# Mutating an antibody against a DUF503 domain-containing protein

Target, a DUF503 domain-containing protein from Gammaproteobacteria: MEPPHVGVMTLHFQVYGCETVRDKKRVFAPMRRIWGKEPDLAVAEIADQDDPGLATWSVVTTGPDPQLLQHRLQEVEKAILARIDAPILDTKVEID

Starting antibody Fv, with heavy (HC) and light (LC) chains each numbered sequentially: VH: EVQLVESGGGLVQPGGSLRLSCAASGFTISTSWIHWVRQAPGKGLEWIGEIRADLDVANVHEKFKDRFTISVDKAKNSAYLQMNSLRAEDTAVYYCTRQRRTPLFLLILDVWGQGTLVTVSS VL: DIQLTQSPSSLSASVGDRVTITCRASESLSDDGVNDLQWYQQKPGKAPKLLIYAADELESGVPSRFSGSGSGTDFTLTISSLQPEDFATYYCQQRYATPTFGQGTKLEIK

A model of the two together, with the target as the first chain:
């Protein structure tokens, strides 16, 4: 049995209009509520937790075909961009 | 003054396609999220999807994403719903509606069009 | 998806009556004291109209006889003294996750 592939997408956001970290948590609540509940995804805030002006999130998936993982993560990024009211400064995708 | 007007509804055969338009006036569509919501005859409201017009990025409910596409034309101040492979159960009034931008980050749909009827029948 | 269940599905009432409609969510809609629940009114042949947002905030221009309350999973829309123009169908709506609407409550003249 071959080992599975792992896809990791890291999203770095600029956050506007938030005075407090609590305000920022409201902006990003959908990350866990929507994508964190997908059976093939793991979602976490991994940096900038104490900065109301920035956010860094990781989305992780696994499967047998790296091209399907890349496609899955691209679709997730588009959905995040459509729902989260914060611009993405940078997206990194690493497979394996 | 602020208005959304849907158009493009009508009678279509099963398996057919139809493109609905949502024309905005009294505000610039690129400052907004536009949502599509439908209502089958005698039934409740069903969310189809949204588009963030400034980035031209759409999110369509999983139920519809293989058949329905949402787009925007900023120059025409309009959003569109492209529906393919239509089925009888897609018969409904289709509304476009505007999301109010709010610090509470809620979905508040404050402007609605009048709706356009799509009938899918042989 | 989060299911919203309204009760009753329909009711008949007279002008002047106090009317209460409930909306129950399949999971909590509360985050930091903000409840993600909106109420809409829809008359036959017309688009929905926003009444209440954030469970209890009255939309500008909506008569003060309308009020909302509740938190978490249980929410209530109240009309304190029913007027002839209030006969309509009422929907609750959330976007705590993917947006969903309740099935509606039809309010009719007795």
């Amino acid at each position: 049995m071959e080992p599975p592939h792992v896809g990791v997408m890291t999203l770095h956001f600029q956050v506007y209009g938030c005075e407090t970290v609590r305000d920022k948590k409201r902006v990003f609540a959908p990350m866990r509520r929507i994508w964190g509940k997908e059976p093939d995804l793991a979602v976490a805030e991994i940096a900038d937790q104490d900065d109301p002006g920035l956010a860094t999130w990781s989305v992780v998936t696994t499967g047998p075909d790296p091209q399907l993982l890349q496609h899955r993560l691209q679709e997730v990024e588009k959905a995040i961009l459509a729902r989260i009211d914060a611009p993405i400064l940078d997206t990194k995708v690493e497979i394996d | 003054e602020v208005q959304l007007v849907e158009s493009g509804g009508g009678l279509v055969q099963p398996g057919g396609s139809l493109r609905l338009s949502c024309a905005a006036s009294g505000f610039t569509i690129s400052t907004s999220w536009i949502h599509w919501v439908r209502q089958a005859p005698g039934k409740g409201l069903e969310w189809i999807g949204e588009i963030r017009a400034d980035l031209d990025v759409a999110n369509v409910h999983e139920k519809f994403k293989d058949r329905f596409t949402i787009s925007v034309d900023k120059a025409k101040n309009s959003a569109y719903l492209q529906m393919n492979s239509l089925r009888a159960e897609d018969t409904a009034v289709y509304y476009c509606t505007r999301q109010r931008r709010t610090p509470l980050f809620l979905l508040i749909l404050d402007v609605w069009g009048q709706g356009t009827l799509v009938t899918v029948s042989s | 998806d989060i299911q919203l269940t309204q009760s009753p599905s329909s009711l008949s009432a007279s002008v002047g009556d106090r009317v209460t409609i409930t909306c129950r969510a399949s999971e909590s809609l509360s985050d930091d004291g903000v409840n993600d629940l909106q109420w809409y009114q829809q008359k036959p042949g017309k688009a929905p109209k926003l009444l209440i947002y954030a469970a209890d905030e009255l939309e500008s221009g909506v008569p003060s006889r309308f009020s909302g309350s509740g938190s978490g999973t249980d929410f209530t829309l109240t009309i304190s003294s029913l007027q002839p123009e209030d006969f309509a169908t009422y929907y609750c709506q959330q976007r705590y996750a993917t947006p969903t609407f309740g099935q509606g409550t039809k309010l009719e003249i007795k």

All structures and binding changes here are computed predictions, and none has been confirmed by measurement.

## HC p.Ala58Phe / HC p.Arg101Tyr / LC p.Ala97Gln

What do aromatic rings in CDR-H2 and CDR-H3 do alongside a CDR-L3 glutamine?

Prediction: The mutant scores below the starting design, which remains the parent sequence. Tyrosine cannot keep HC Arg101's salt bridge to target Asp85, but no reliable complex emerges and no single mutation can be blamed.

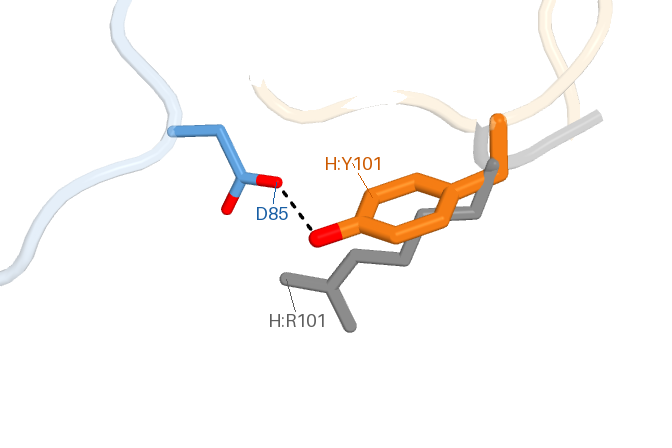
HC p.Arg101Tyr beside target Asp85, with the old side chain gray, the new one orange and the target's residues blue. These views use one predicted model apiece and draw its polar contacts as dashes; the text follows the consensus of the predictions, so the two can differ.

## LC p.Arg95Asp

What happens when this CDR-L3 charge is reversed?

Prediction: A large predicted gain makes this the parent sequence. LC Arg95 pressed against target Arg83, one positive charge beside another. Aspartate keeps the backbone hydrogen bond to that residue and probably relieves the repulsion. Elsewhere, LC Asp36 gains salt bridges to target Arg26 and Arg33.

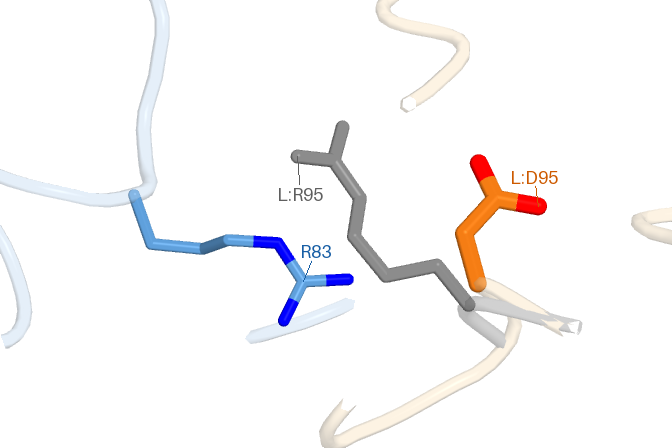
LC p.Arg95Asp beside target Arg83.

## HC p.Ala58Ser

Does an added hydroxyl matter in CDR-H2?

Prediction: The predicted effect is strongly negative, so alanine stays. HC Ala58 only grazes target Lys78 and Ala82, yet the serine mutant cannot be placed reliably. The contacts do not explain this.

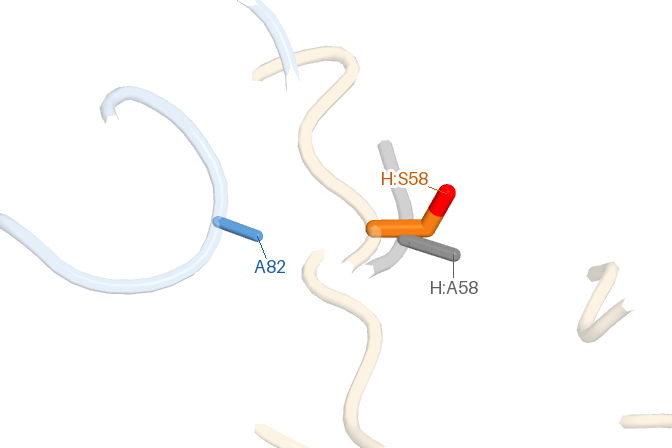
HC p.Ala58Ser, overlaid on the parent's pose, near target Ala82.

## HC p.Ile108Val / LC p.Glu57Asn / LC p.Asp95Asn

What comes of trimming a CDR-H3 side chain and neutralizing acids in CDR-L2 and CDR-L3?

Prediction: This mutant is expected to be a stronger binder and becomes the parent sequence. LC Asn95 retains the backbone bond to target Arg83, suggesting that negative charge is unnecessary there. The other two positions make no lasting target contact before or after.

Elsewhere, HC Arg52 and HC Arg101 gain hydrogen bonds to the target backbone at Ala86 and Tyr16, respectively, and HC Leu55 meets target Ile88, while LC Asp36 loses its salt bridges. No one mutation can take the credit.

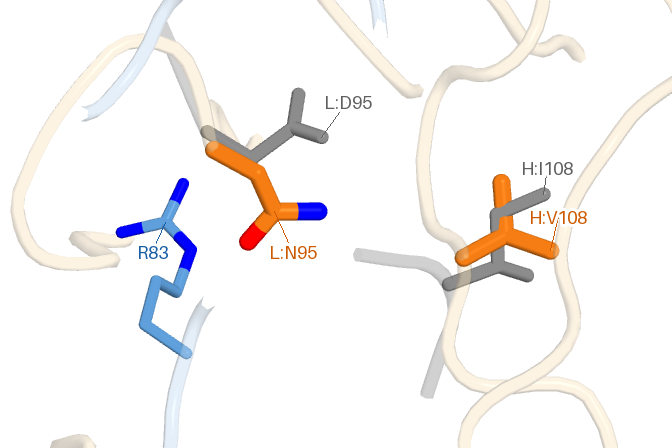
LC p.Asp95Asn and HC p.Ile108Val, with target Arg83.

## LC p.Asp31Tyr

How does a ring fare in place of this CDR-L1 acid?

Prediction: It brings a predicted loss and is dropped. Tyrosine rests against target Arg26 and Ala29 but gives up aspartate's salt bridge to target Arg33. Charge pairing seems to be worth more here than the new packing.

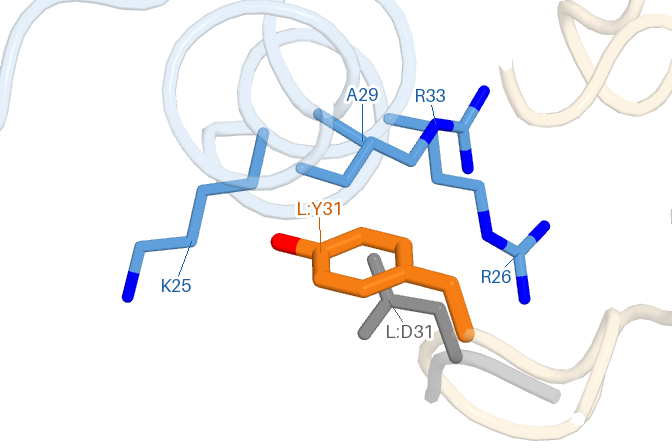
LC p.Asp31Tyr with target Lys25, Arg26, Ala29 and Arg33.

## HC p.Asn59Glu / LC p.Val34Ala / LC p.Pro99Val

What if CDR-H2 takes an acid while small nonpolar residues change in CDR-L1 and CDR-L3?

Prediction: The mutant scores below the parent sequence, which stands. HC Asn59 sat against target Ala79, which glutamate only brushes. LC Ala34 makes fuller contact with target Arg26, while LC Val99 loses proline's faint contact with target Arg83. Looser packing along that Ala79 helix may contribute.

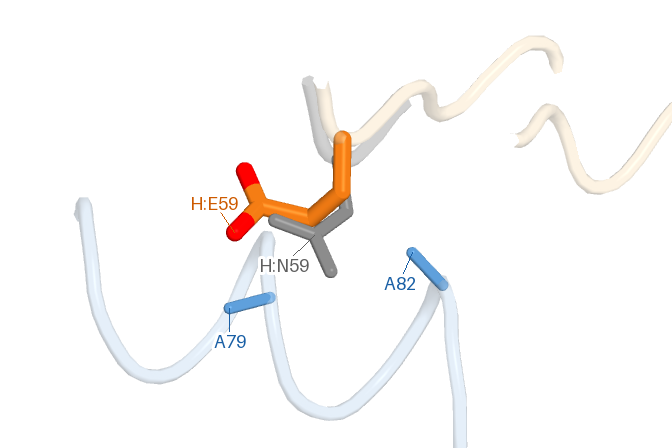
HC p.Asn59Glu near target Ala79 and Ala82.

## HC p.Val57Pro / HC p.Phe105Ser / LC p.Tyr96Trp

How do proline in CDR-H2, serine in CDR-H3 and tryptophan in CDR-L3 combine?

Prediction: A much weaker binder is expected, and none is kept. In the parent, HC Val57 contacts target Ala82, HC Phe105 covers target Gly17, Cys18, Asp23 and Val27, and LC Tyr96 lies against target Arg33. With all these patches altered and no dependable model of the complex, the cause is unresolved.

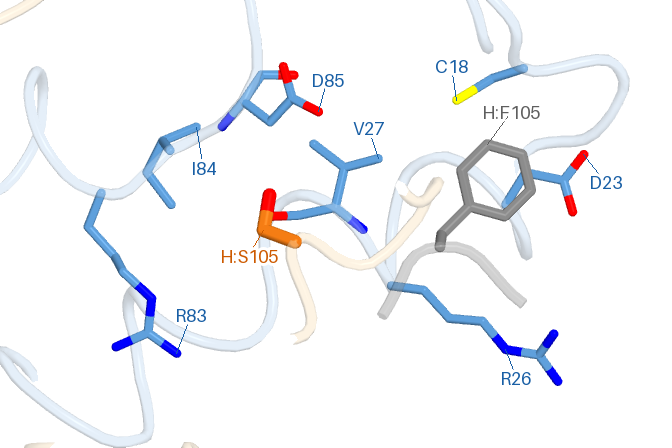
HC p.Phe105Ser, overlaid on the parent's pose, with target residues including Cys18, Asp23, Arg26 and Val27.

## LC p.Ala97Asp

What does an acid do at this CDR-L3 position?

Prediction: The mutant scores about level with the parent sequence, which is retained. Both residues hydrogen-bond to target Arg83 through the backbone, and aspartate adds no salt bridge, which may explain why the swap matters little.

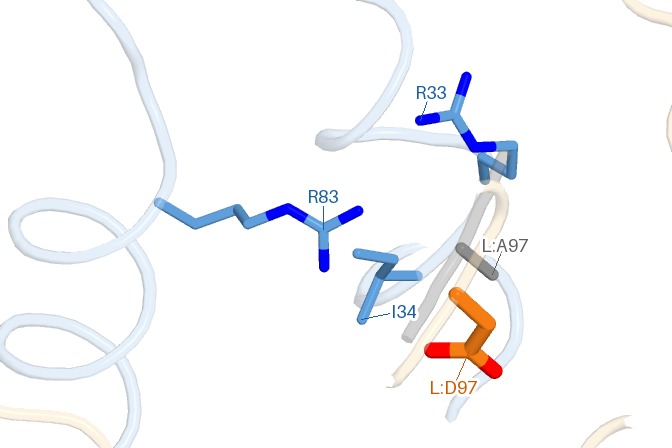
LC p.Ala97Asp with target Arg33, Ile34 and Arg83.

## HC p.Arg52Trp

What follows when tryptophan replaces this CDR-H2 arginine?

Prediction: The predicted loss is large, so arginine stays. HC Arg52 hydrogen-bonds to the target backbone at Leu81, Ile84 and Ala86, where a helix runs into a loop. A rigid indole probably cannot reproduce that network, though the mutant's placement is too uncertain to confirm it.

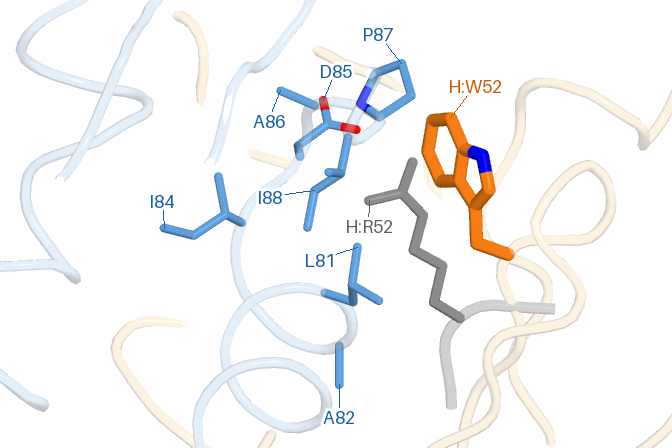
HC p.Arg52Trp with target residues including Leu81, Ile84 and Ala86.

## HC p.Arg101Gln / LC p.Asp31Glu

What if CDR-H3 gives up a charge while a CDR-L1 acid lengthens?

Prediction: The pair scores far below the parent sequence and is set aside. HC Arg101 formed a salt bridge with target Asp85 and bonded to the backbone there and at target Tyr16, whereas glutamine hardly reaches Asp85. LC Glu31 keeps the salt bridge to target Arg33, making the HC mutation the likelier cause.

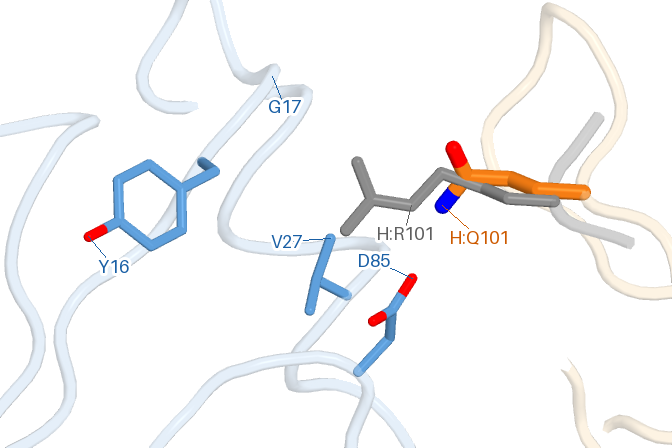
HC p.Arg101Gln with target Tyr16, Gly17, Val27 and Asp85.

## LC p.Glu27Pro / LC p.Tyr96Ser

How does the light chain respond to proline in CDR-L1 and serine in CDR-L3?

Prediction: The predicted effect is sharply negative, leaving the parent sequence unchanged. Proline cannot replace LC Glu27's salt bridge to target Lys37, and serine lacks the ring that LC Tyr96 sets against target Arg33. Either could matter, but there is no trustworthy complex to inspect.

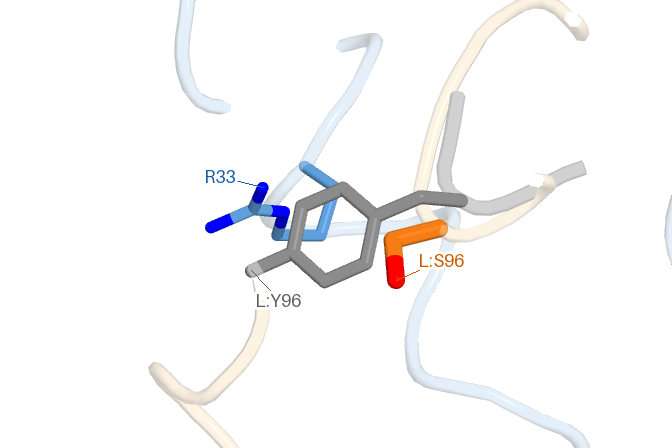
LC p.Tyr96Ser beside target Arg33.

## HC p.Phe105Asp / LC p.Val34Gln

What happens when hydrophobic residues in CDR-H3 and CDR-L1 turn polar?

Prediction: The mutant is expected to be a weaker binder and is not kept. HC Asp105 abandons phenylalanine's patch around target Cys18 and Val27 and merely skims target Arg26. LC residue 34 stays marginal in either form, so lost ring packing is a plausible reason.

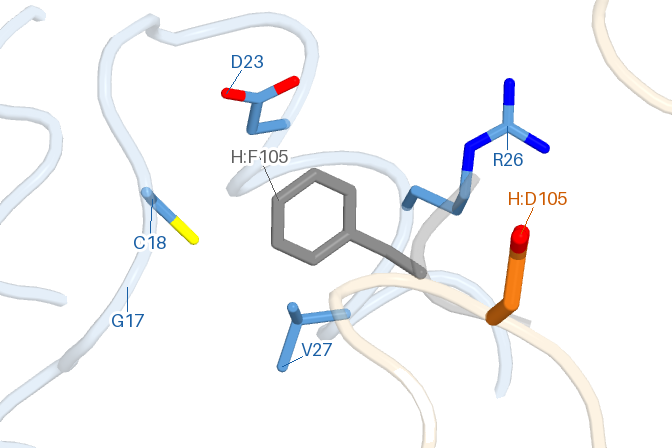
HC p.Phe105Asp with target Gly17, Cys18, Asp23, Arg26 and Val27.

## HC p.Phe105Tyr / LC p.Asp36Leu

What about a hydroxyl on that CDR-H3 ring, paired with leucine in CDR-L1?

Prediction: A large predicted loss rules the pair out. HC Tyr105 preserves the packing and adds hydrogen bonds to target Asp23 and the Gly17 backbone. LC Leu36 leans on target Arg33, which aspartate only grazed. These contacts do not account for the loss, although burying a hydroxyl or removing an acid near arginines could be costly.

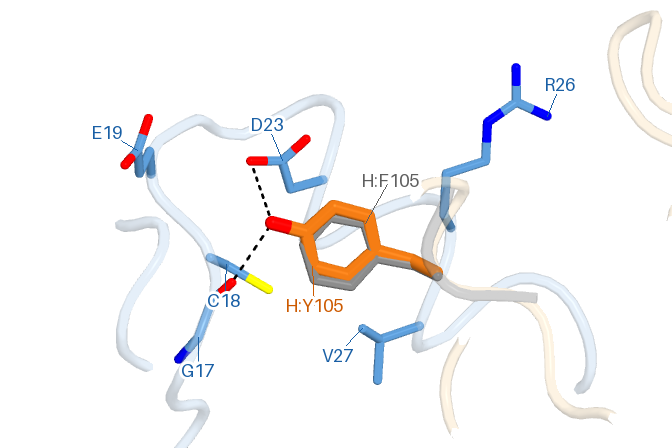
HC p.Phe105Tyr with target residues including Gly17, Cys18, Asp23 and Val27.

## HC p.Trp33Thr / LC p.Asp31Glu

How does a smaller CDR-H1 residue combine with the longer CDR-L1 acid?

Prediction: The mutant scores above the parent sequence and replaces it. HC Trp33 bonded to the target Ala82 backbone and lay against target Asp85, while threonine just brushes Ala82. However, HC Arg52 now rests on target Ala82 and HC Leu107 on target Asp85, and LC Glu31 maintains the salt bridge to target Arg33. Removing bulk may let neighbors settle in, but neither mutation is tested alone.

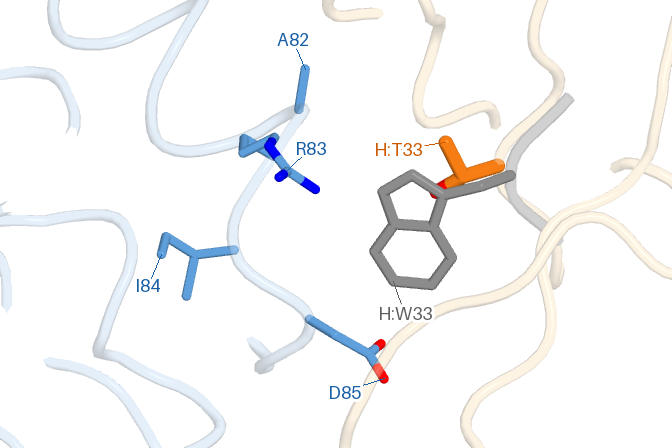
HC p.Trp33Thr with target Ala82, Arg83, Ile84 and Asp85.

## HC p.Arg52Leu

What does leucine do in place of the CDR-H2 arginine?

Prediction: A far weaker binder is expected, so arginine remains. Leucine's side chain cannot hydrogen-bond and makes only glancing contact with target Leu81 and Ala82. Together with the tryptophan result, this suggests that the site depends on arginine's reach and its bonds to the target backbone.

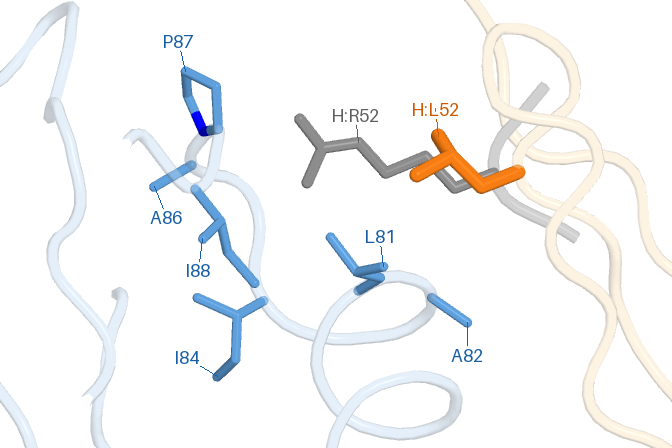
HC p.Arg52Leu with target residues including Leu81, Ala82, Ile84 and Ala86.

## HC p.Ile29Leu / HC p.Leu55Ile / LC p.Glu31Asp

What is the effect of conservative swaps in CDR-H1, CDR-H2 and CDR-L1?

Prediction: The predicted effect is roughly neutral, and the parent sequence stays. HC residue 29 has no stable target contact either way. HC Ile55 keeps target Leu81 but loses Ile88, and LC Asp31 still pairs with target Arg33, suggesting that either acid serves.

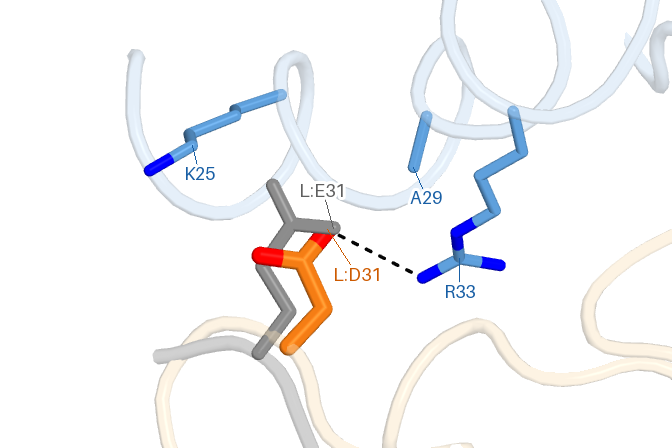
LC p.Glu31Asp with target Lys25, Ala29 and Arg33.

## HC p.Phe105Pro / LC p.Val34Ile

What do proline in CDR-H3 and isoleucine in CDR-L1 do together?

Prediction: They score far below the parent sequence and are discarded. Both new residues contact target Arg26, but HC Pro105 keeps only target Val27 from phenylalanine's patch. HC Arg101 also loses its bond to the target Tyr16 backbone, so proline may be disturbing the loop.

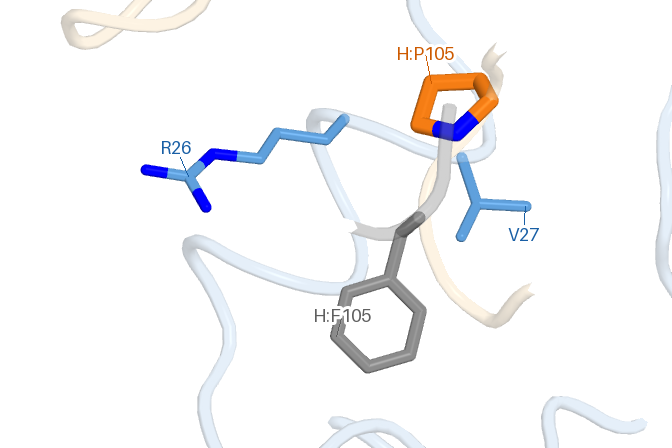
HC p.Phe105Pro with target Arg26 and Val27, the parent overlaid on the mutant's pose.

## HC p.Trp33Thr / HC p.Ile108Val / LC p.Asp31Glu / LC p.Glu57Asn / LC p.Arg95Asn

The best design overall carries these five mutations. Its interface is modelled with confidence, and it is expected to be a much stronger binder than the starting antibody.

Final sequence: VH: EVQLVESGGGLVQPGGSLRLSCAASGFTISTSTIHWVRQAPGKGLEWIGEIRADLDVANVHEKFKDRFTISVDKAKNSAYLQMNSLRAEDTAVYYCTRQRRTPLFLLVLDVWGQGTLVTVSS VL: DIQLTQSPSSLSASVGDRVTITCRASESLSEDGVNDLQWYQQKPGKAPKLLIYAADNLESGVPSRFSGSGSGTDFTLTISSLQPEDFATYYCQQNYATPTFGQGTKLEIK

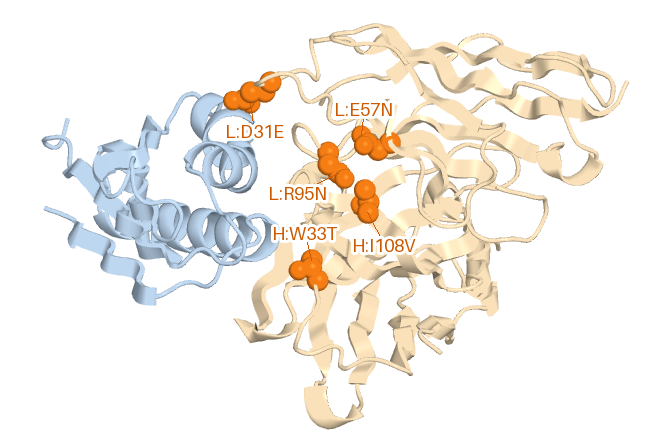
The whole final complex, with the target pale blue, the binder pale orange and side chains that differ from the start as orange spheres.

## What this target wants from a binder

On the light chain, the predictions favor acids facing the target's basic helical residues: LC Glu27 for target Lys37, aspartate or glutamate at LC 31 for target Arg33, and LC Asp32 for target Arg22 and Arg26. LC Tyr96 adds a ring against target Arg33. Beside target Arg83, LC 95 fares better as asparagine or aspartate than as arginine, and LC 97 accepts alanine or aspartate.

On the heavy chain, they favor arginines that reach the target backbone: HC Arg52 at target Leu81, Ile84 and Ala86 and, on less direct evidence, HC Arg101 at target Tyr16 and Asp85. HC Leu55 and HC Val57 supply nonpolar packing around target Leu81, while HC 33 can be as small as threonine. HC Phe105 looks worth keeping against target Cys18 and Val27, since every mutant replacing it scores lower, though each also carries other mutations.

The predictions argue against positive charge at LC 95, tyrosine in place of the LC 31 acid, hydrophobic replacements for HC Arg52, and serine at HC 58. They also caution against judging a mutant by its new contacts alone, because added hydrogen bonds can accompany a large predicted loss.